# Substitutions in a minibinder against an I36 family peptidase inhibitor

The target is a peptidase inhibitor of family I36 from an Actinomycetota bacterium.

Target sequence: MRKRRLLVLIPLTASSFLATNSSSSSAGSNLCPANRVCIYSDNNWVGLLGFRAAKLGIANVSAGANDKTDSWENKTATDARWYYDTNGGGNCHTMARNTERANLAWGPSDELSSWATNGRCS

Starting binder: QQQHDDDDDSESDEEQLLQTIEETEEQIEYLTAHNQKLAAKIAALGSGDDSEEEREKLLKEIAHNEKVIAGREKSIAKAVAKLQ

Folding the sequences together gives this model.
Amino acid sequence: MRKRRLLVLIPLTASSFLATNSSSSSAGSNLCPANRVCIYSDNNWVGLLGFRAAKLGIANVSAGANDKTDSWENKTATDARWYYDTNGGGNCHTMARNTERANLAWGPSDELSSWATNGRCS
Amino acid sequence: QQQHDDDDDSESDEEQLLQTIEETEEQIEYLTAHNQKLAAKIAALGSGDDSEEEREKLLKEIAHNEKVIAGREKSIAKAVAKLQ
Repeated sequence: MRKRRLLVLIPLTASSFLATNSSSSSAGSNLCPANRVCIYSDNNWVGLLGFRAAKLGIANVSAGANDKTDSWENKTATDARWYYDTNGGGNCHTMARNTERANLAWGPSDELSSWATNGRCS
Repeated sequence: QQQHDDDDDSESDEEQLLQTIEETEEQIEYLTAHNQKLAAKIAALGSGDDSEEEREKLLKEIAHNEKVIAGREKSIAKAVAKLQ
């Protein structure tokens, strides 16, 4: 075949990203899906509360998850951030790309209330 | 297309609601599948005393995930109601 067939093969390999390396999510040490930012109710990534894809704007956590986040994990290539108050209010904390936090030590008694996956704190 | 319906505030709110629904549905599906894996682990445990501690741990995780799922279902219901 010619160079046109090579172009078709390239899109096919890209569509295999649908699997998104989900095998790591089944490994069990962290429940966070690949290419997601995850928040957890307890230290050491216990009790998954939610996750978001990269490059999304500010959203509030569900009412049951507000003020309960004790750890997070950013499995994306994009910096993310969280805020003490809803709608991006209050103090901001960066969740740097490809990093994780086993416990949220120090700071006001307030906890994660809103978060975004489209950039770090300014 | 959006000739005279360029009410961007209304359309922007609708897009945000749809995004919330999509994210929330993904989370429900993921946690539901994970709970099925946890249930399978429980079914594979023996009946010995050493298995009781692991069974309790897995049941607690299932209960936590069910609580999260229930909250997500309420979030979808609220978002759908706003789209009416």

All structures and binding effects described here are computational predictions, not measurements.

## The target's Ser62 loop and Leu48 edge

In trial 1, the Lys57→Gln and Ser75→Asp variant looks like a better predicted binder than the starting design. Both substitutions lie in binder helix 2, where position 57 makes no lasting target contact. Ser75 only grazes target Ser62, whereas Asp75 rests against it and forms a hydrogen bond. A carboxylate suits a serine hydroxyl and plausibly explains the gain, although the substitutions are not separated and the pose shifts. Both enter the template, the best design so far, on which each new trial is built.

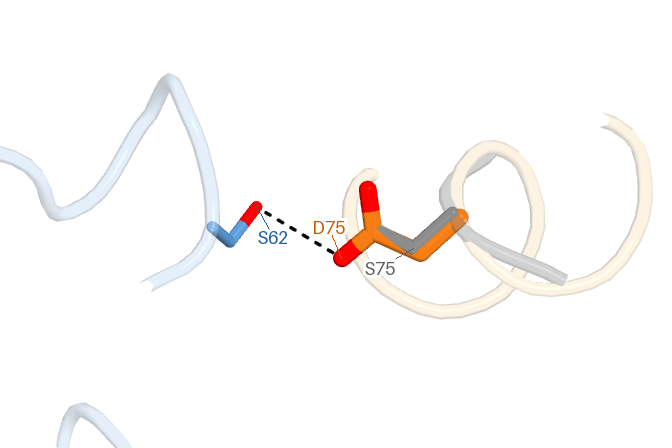
Ser75→Asp beside target Ser62, with the old binder laid onto the new pose (old side chain gray, new orange, target residues blue). Only one of the repeated predictions is pictured each time, with dashes for its possible hydrogen bonds; some don't hold up in repeat predictions, and the text doesn't count them.

Trial 2 evaluates His4→Ser with Leu31→Phe, and the predicted effect on binding is unfavorable. Binder position 4 is in a loop, without stable target contacts. In helix 1, Leu31 brushes the target's Leu31 and Leu48, while Phe31 packs against Leu48 alone. The pose moves, and binder Arg72 trades its hydrogen bond to target Ser62 for simple packing. The larger ring may nudge the binder out of position.

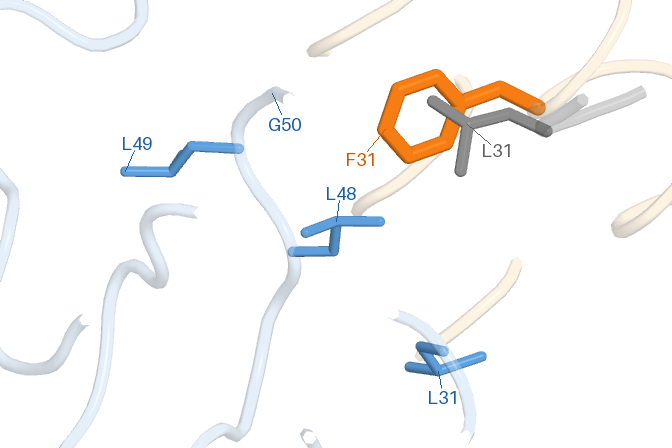
Binder Leu31→Phe near target Leu31, Leu48, Leu49 and Gly50.

## Polar positions along both binder helices

Introduced together in trial 3, Glu23→Gln and Glu25→Arg are a large setback for predicted binding. In helix 1, Glu23 forms a salt bridge with target Arg52 and lies against target Leu56. Gln23, similar in shape but uncharged, keeps only the packing. Position 25 engages the target in neither form, so the lost ion pair is the likeliest cause.

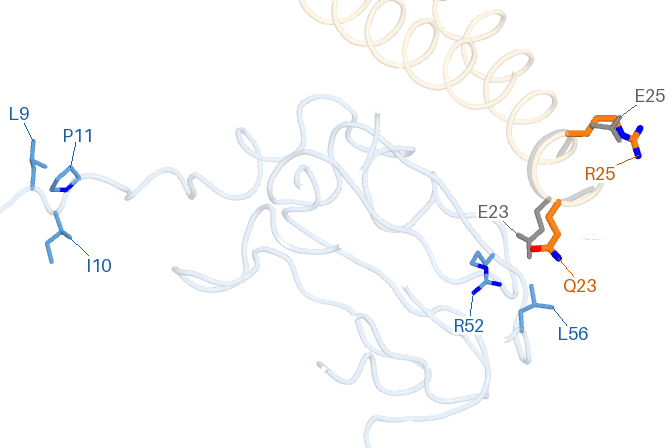
Glu23→Gln and Glu25→Arg, with target Leu9, Ile10, Pro11, Arg52 and Leu56.

In trial 4, the Glu26→Leu and His64→Trp variant looks like a much worse binder than the template in the model. Glu26 in helix 1 pairs with target Arg36 and leans on target Phe51, and leucine does neither. In helix 2, Trp64 retains the histidine's packing on target Gly47 and its hydrogen bond to the Leu48 backbone, but loses the bond to the Gly47 backbone. Binder Gln27 also releases the target Phe51 backbone. Either substitution could be responsible.

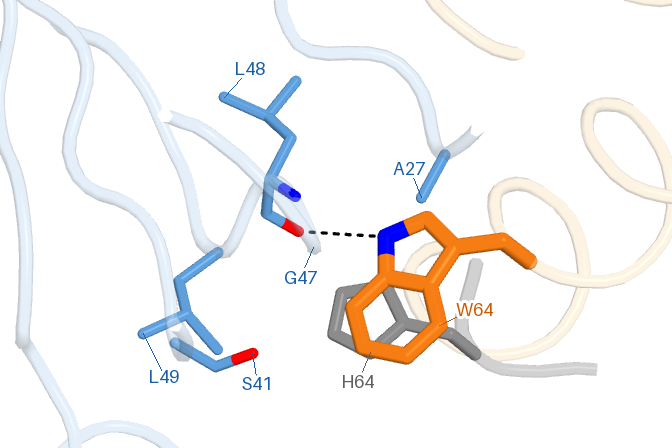
His64→Trp among target Ala27, Ser41, Gly47, Leu48 and Leu49.

Trial 5 evaluates Asp75→Leu with Leu83→Lys, and the computed call is strongly unfavorable. Leu75 still lies against target Ser62, but its hydrocarbon side chain cannot hydrogen bond. Position 83, at the end of helix 2, has no persistent contact before or after. Together with trial 1, this suggests that Ser62 rewards a polar partner more than mere coverage.

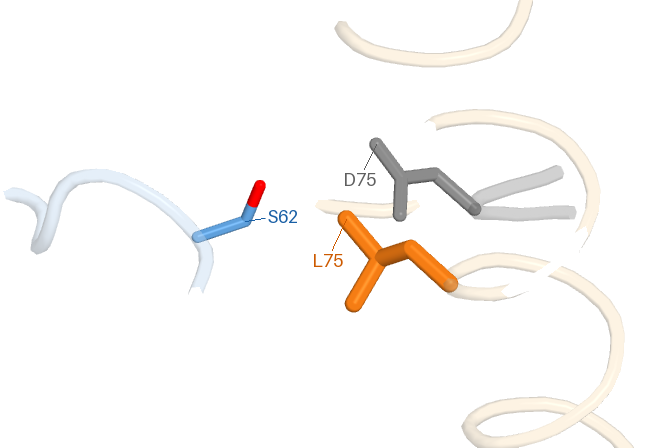
Asp75→Leu beside target Ser62.

Introduced in trial 6, Glu26→Gly and Glu29→Gln are a major setback for modelled binding. Glycine gives up the salt bridge to target Arg36 and scarcely reaches Phe51, and binder Glu23 slips off target Leu56. Position 29 holds no target contact either way. As in trial 4, the missing carboxylate is a likely cause, and glycine's flexibility may also weaken helix 1.

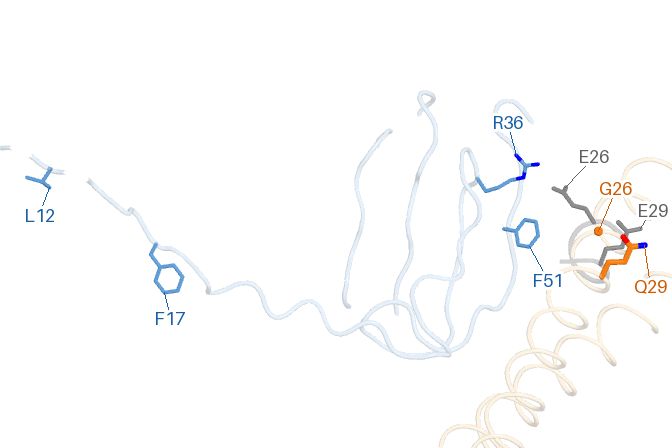
Glu26→Gly and Glu29→Gln, with target Leu12, Phe17, Arg36 and Phe51.

## The interface margins and the target's Pro33 patch

In trial 7, the Gln19→Leu and Val80→Thr variant looks like a weaker predicted binder than the template. Gln19 in helix 1 rests on target Leu56. Leucine might seem a natural partner there, but it keeps no contact in the shifted pose, and binder Glu23 also leaves Leu56. Position 80 in helix 2 remains unengaged, so the loss may arise at Leu56.

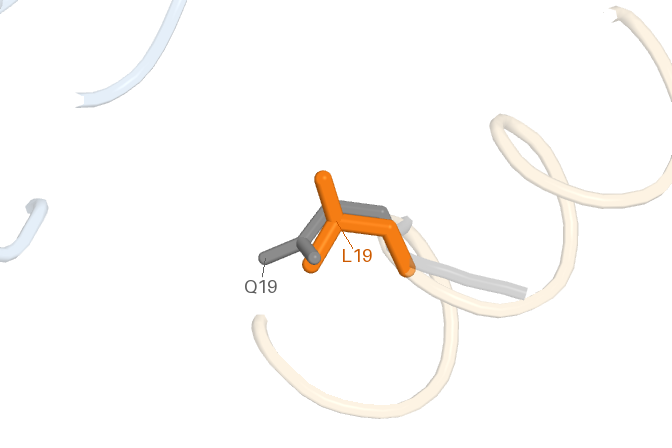
Gln19→Leu, with the old binder laid onto the new pose and no target residue near enough to draw.

Trial 8 evaluates Glu11→Lys with Glu29→Leu, and the prediction for binding is strongly unfavorable. Neither helix 1 glutamate has a stable target contact in the template, and the variant cannot be placed reliably on the target. The contacts therefore offer no explanation.

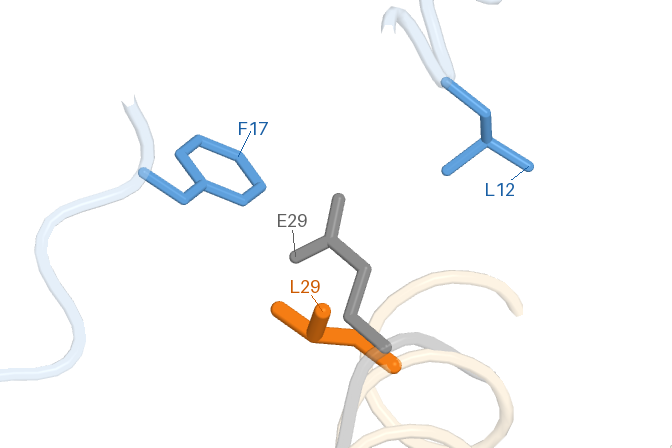
Glu29→Leu near target Leu12 and Phe17, with the variant laid onto the template's pose.

Introduced in trial 9, Glu11→Gly and Val68→Met are a large setback for predicted binding. Position 11 stays clear of the target. In helix 2, Met68 packs against target Leu49 as valine does, but the pose moves and binder Glu23 loses target Leu56. The longer methionine may fit less well, or glycine may loosen helix 1, but the contacts do not settle it.

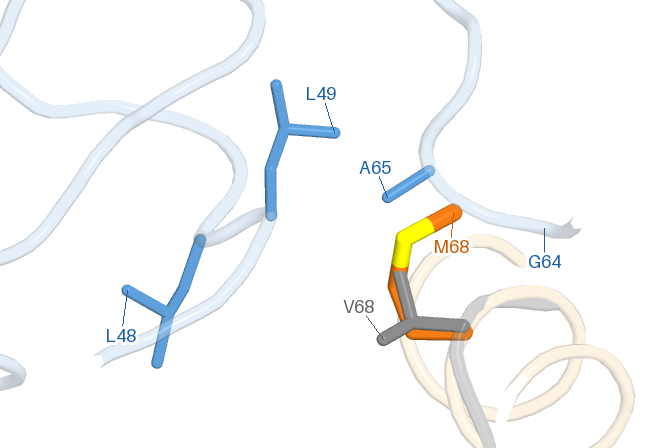
Val68→Met near target Leu48, Leu49, Gly64 and Ala65, with the old binder laid onto the new pose.

In trial 10, the Glu11→Gln and Tyr30→Trp variant looks like neither a better nor a worse predicted binder than the template, which is retained. Tyr30 in helix 1 covers target Leu31, Pro33 and Phe51 and hydrogen bonds to the target Leu31 backbone. Tryptophan, also an aromatic donor, reproduces these interactions. Gln11 makes no lasting contact, and its tolerance suggests that losing this negative charge does not alone explain trials 8 and 9.

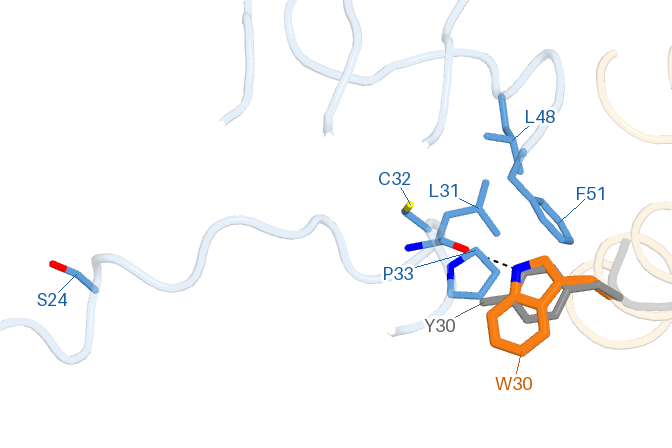
Tyr30→Trp among target Ser24, Leu31, Cys32, Pro33, Leu48 and Phe51.

## Helix 2 opposite target Ser62, and outlying positions

Trial 11 evaluates Gln16→Arg with Arg72→Phe, and the predicted effect on binding is favorable. Arg72 in helix 2 hydrogen bonds to target Ser62 and the Leu49 backbone, while Phe72 simply packs against Ser62 in a shifted pose. Position 16 in helix 1 has no stable contact in either form. A flat ring may be less costly to bury than a flexible, charged arginine, though neither substitution is tested alone. Both are carried into the template.

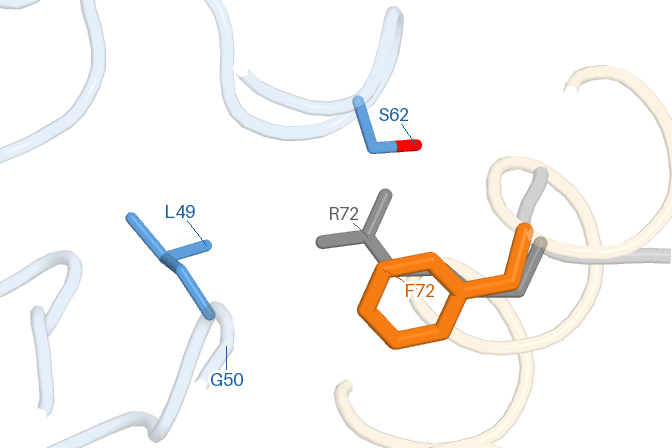
Arg72→Phe near target Leu49, Gly50 and Ser62.

Introduced in trial 12, Gly71→Thr and Asp75→Asn are a setback for computed binding. The backbone of Gly71 hydrogen bonds to target Ser62, whereas Thr71 only skims target Ser62, Ala63 and Gly64. Asn75 likewise exchanges the aspartate's hydrogen bond and packing for a glancing contact with Ser62. A branched side chain at 71 may hold helix 2 away from this loop, and the neutral amide is probably a weaker acceptor.

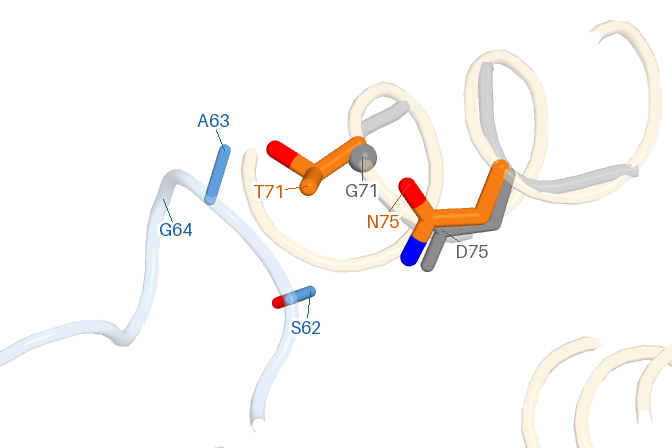
Gly71→Thr and Asp75→Asn opposite target Ser62, Ala63 and Gly64, with the old binder laid onto the new pose.

In trial 13, the His4→Ser and Glu53→Lys variant looks about as good a binder as the template in the model, and is not adopted. Neither the loop position nor the helix 2 position engages the target, although binder Tyr30 loses its packing on target Leu31 as the pose shifts. The tolerance of Ser4 here points tentatively to Phe31 as the liability in trial 2.

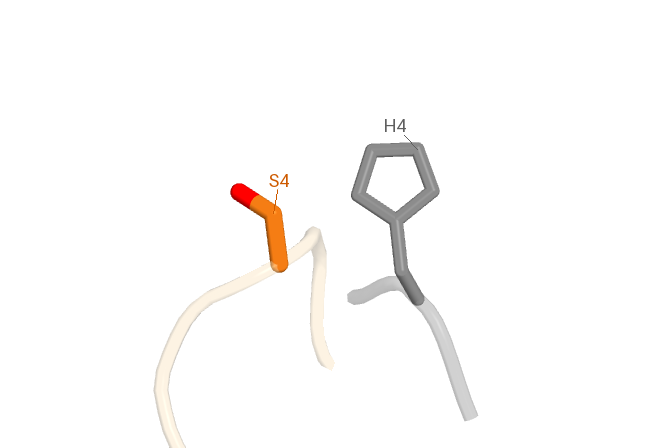
His4→Ser, with the old binder laid onto the new pose and no target residue within drawing distance.

## The target surface from Gly47 to Phe51

Trial 14 evaluates Glu26→Leu with Gln27→Leu, and the computed call is strongly unfavorable. Leu26 again loses target Arg36 and Phe51. Leu27 lies against target Gly50 and Phe51 but cannot make the glutamine's hydrogen bond to the Phe51 backbone, and binder Glu23 leaves target Leu56. Every replacement of Glu26 so far accompanies a large predicted loss, which supports a role for its salt bridge.

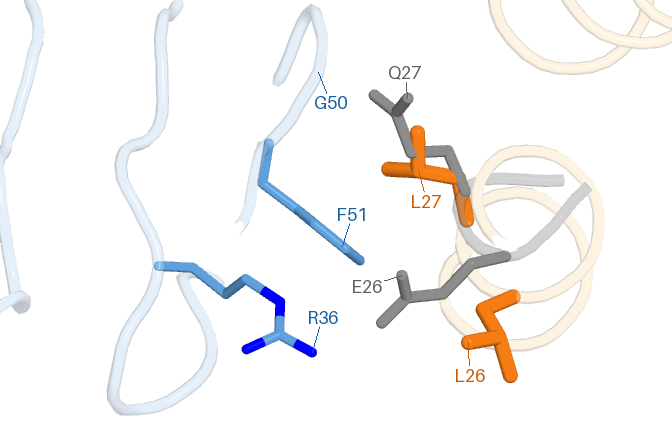
Glu26→Leu and Gln27→Leu near target Arg36, Gly50 and Phe51.

Introduced in trial 15, Gln27→Phe and Gln57→Phe are a setback for predicted binding. Phe27 spreads across target Leu48, Leu49, Gly50 and Phe51 but forfeits the backbone hydrogen bond. Phe57 just reaches target Ser25, where glutamine has no contact. Broader packing apparently does not compensate for leaving a backbone group of this strand without its partner.

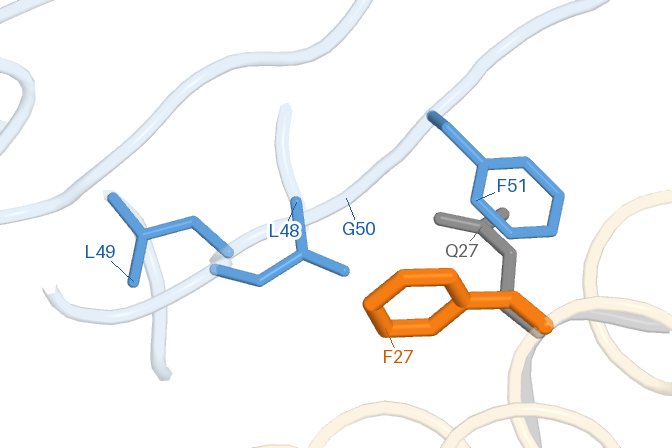
Gln27→Phe against target Leu48, Leu49, Gly50 and Phe51.

In trial 16, the Leu31→Arg and His64→Glu variant looks like a far poorer predicted binder than the template. In the template, binder Leu31 lightly touches target Leu48, and His64 packs on target Gly47 while hydrogen bonding to the Gly47 and Leu48 backbone. No dependable pose emerges for the variant, so its contacts are unknown. Glutamate cannot donate hydrogen bonds as histidine can, and arginine brings charge near a leucine; either could contribute.

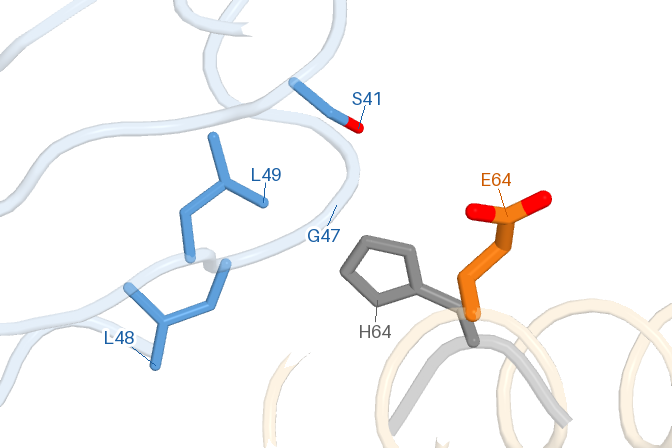
His64→Glu near target Ser41, Gly47, Leu48 and Leu49, with the variant laid onto the template's pose.

Trial 17 evaluates Tyr30→Trp with Asp75→Asn, and the predicted effect on binding is unfavorable. Trp30 keeps the packing on target Leu31, Pro33, Leu48 and Phe51, but this time lacks the hydrogen bond to the Leu31 backbone. Asn75 touches target Ser62 without bonding to it. Because Trp30 is tolerated in trial 10, on an earlier template, and Asn75 also accompanies a loss in trial 12, the asparagine is the likelier cause.

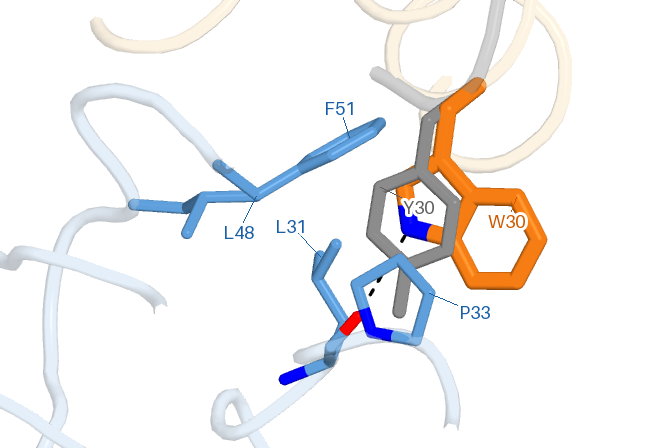
Tyr30→Trp with target Leu31, Pro33, Leu48 and Phe51, the old binder laid onto the new pose.

Introduced in trial 18, Gln27→Asn and Tyr30→Phe are a neutral change for modelled binding, and the template stands. The shorter amide of Asn27 preserves both the packing on target Phe51 and the hydrogen bond to its backbone. Phe30 covers the same target residues as tyrosine but, lacking the hydroxyl, does not bond to the target Leu31 backbone. The ring therefore appears to matter more than that bond.

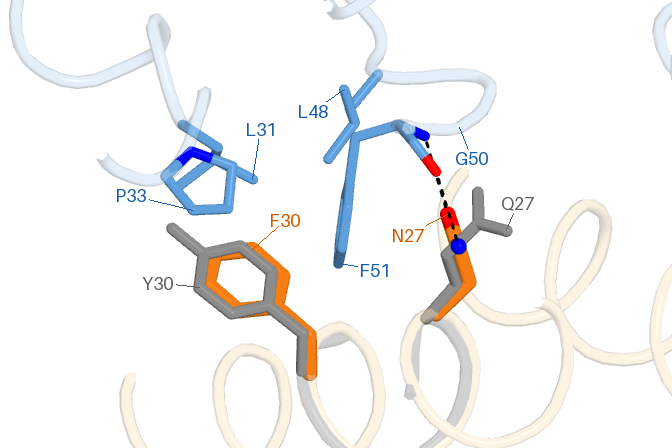
Gln27→Asn and Tyr30→Phe near target Leu31, Pro33, Leu48, Gly50 and Phe51, with the old binder laid onto the new pose.

## The interface as a whole

The best design is the trial 11 variant, which carries Gln16→Arg, Lys57→Gln, Arg72→Phe and Ser75→Asp. It is predicted to bind far better than the starting design, and its interface is modelled with confidence.

Final binder: QQQHDDDDDSESDEERLLQTIEETEEQIEYLTAHNQKLAAKIAALGSGDDSEEEREQLLKEIAHNEKVIAGFEKDIAKAVAKLQ

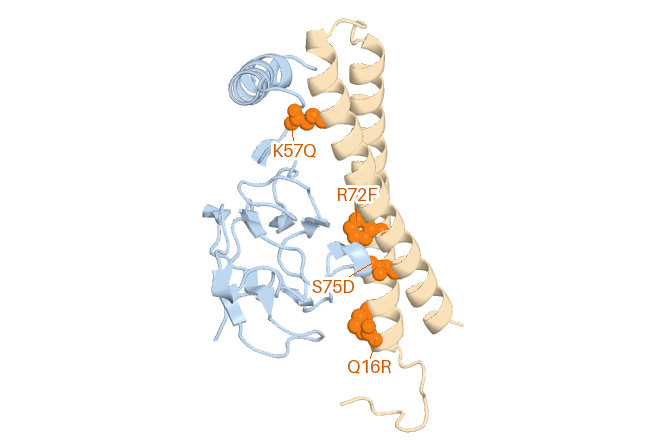
The final complex, with the target pale blue, the binder pale orange and side chains that differ from the start as orange spheres.

On binder helix 1, the predictions favor glutamates at 23 and 26, paired with target Arg52 and Arg36. They favor an amide at 27, glutamine or asparagine, that bonds to the target Phe51 backbone. Position 30 suits an aromatic ring over target Leu31, Pro33, Leu48 and Phe51, with tyrosine, phenylalanine and tryptophan each tolerated in some pairing. Binder His34 also packs on target Leu31 but is untested.

On helix 2, the predictions favor His64 against the target Gly47 and Leu48 backbone, and compact Val68 on target Leu49. Target Ser62 is best met by Gly71, which allows close backbone approach, Phe72 for packing, and Asp75 as a hydrogen-bond acceptor.

Because all substitutions are made in pairs, these assignments remain inferences. The predictions argue against removing the charges at binder positions 23, 26 and 75, trading the amide at 27 for hydrophobic bulk, or placing larger side chains at 31, 68 and 71. Positions without direct contacts also call for care, since changing Glu11 and Glu29 together brings a large predicted loss.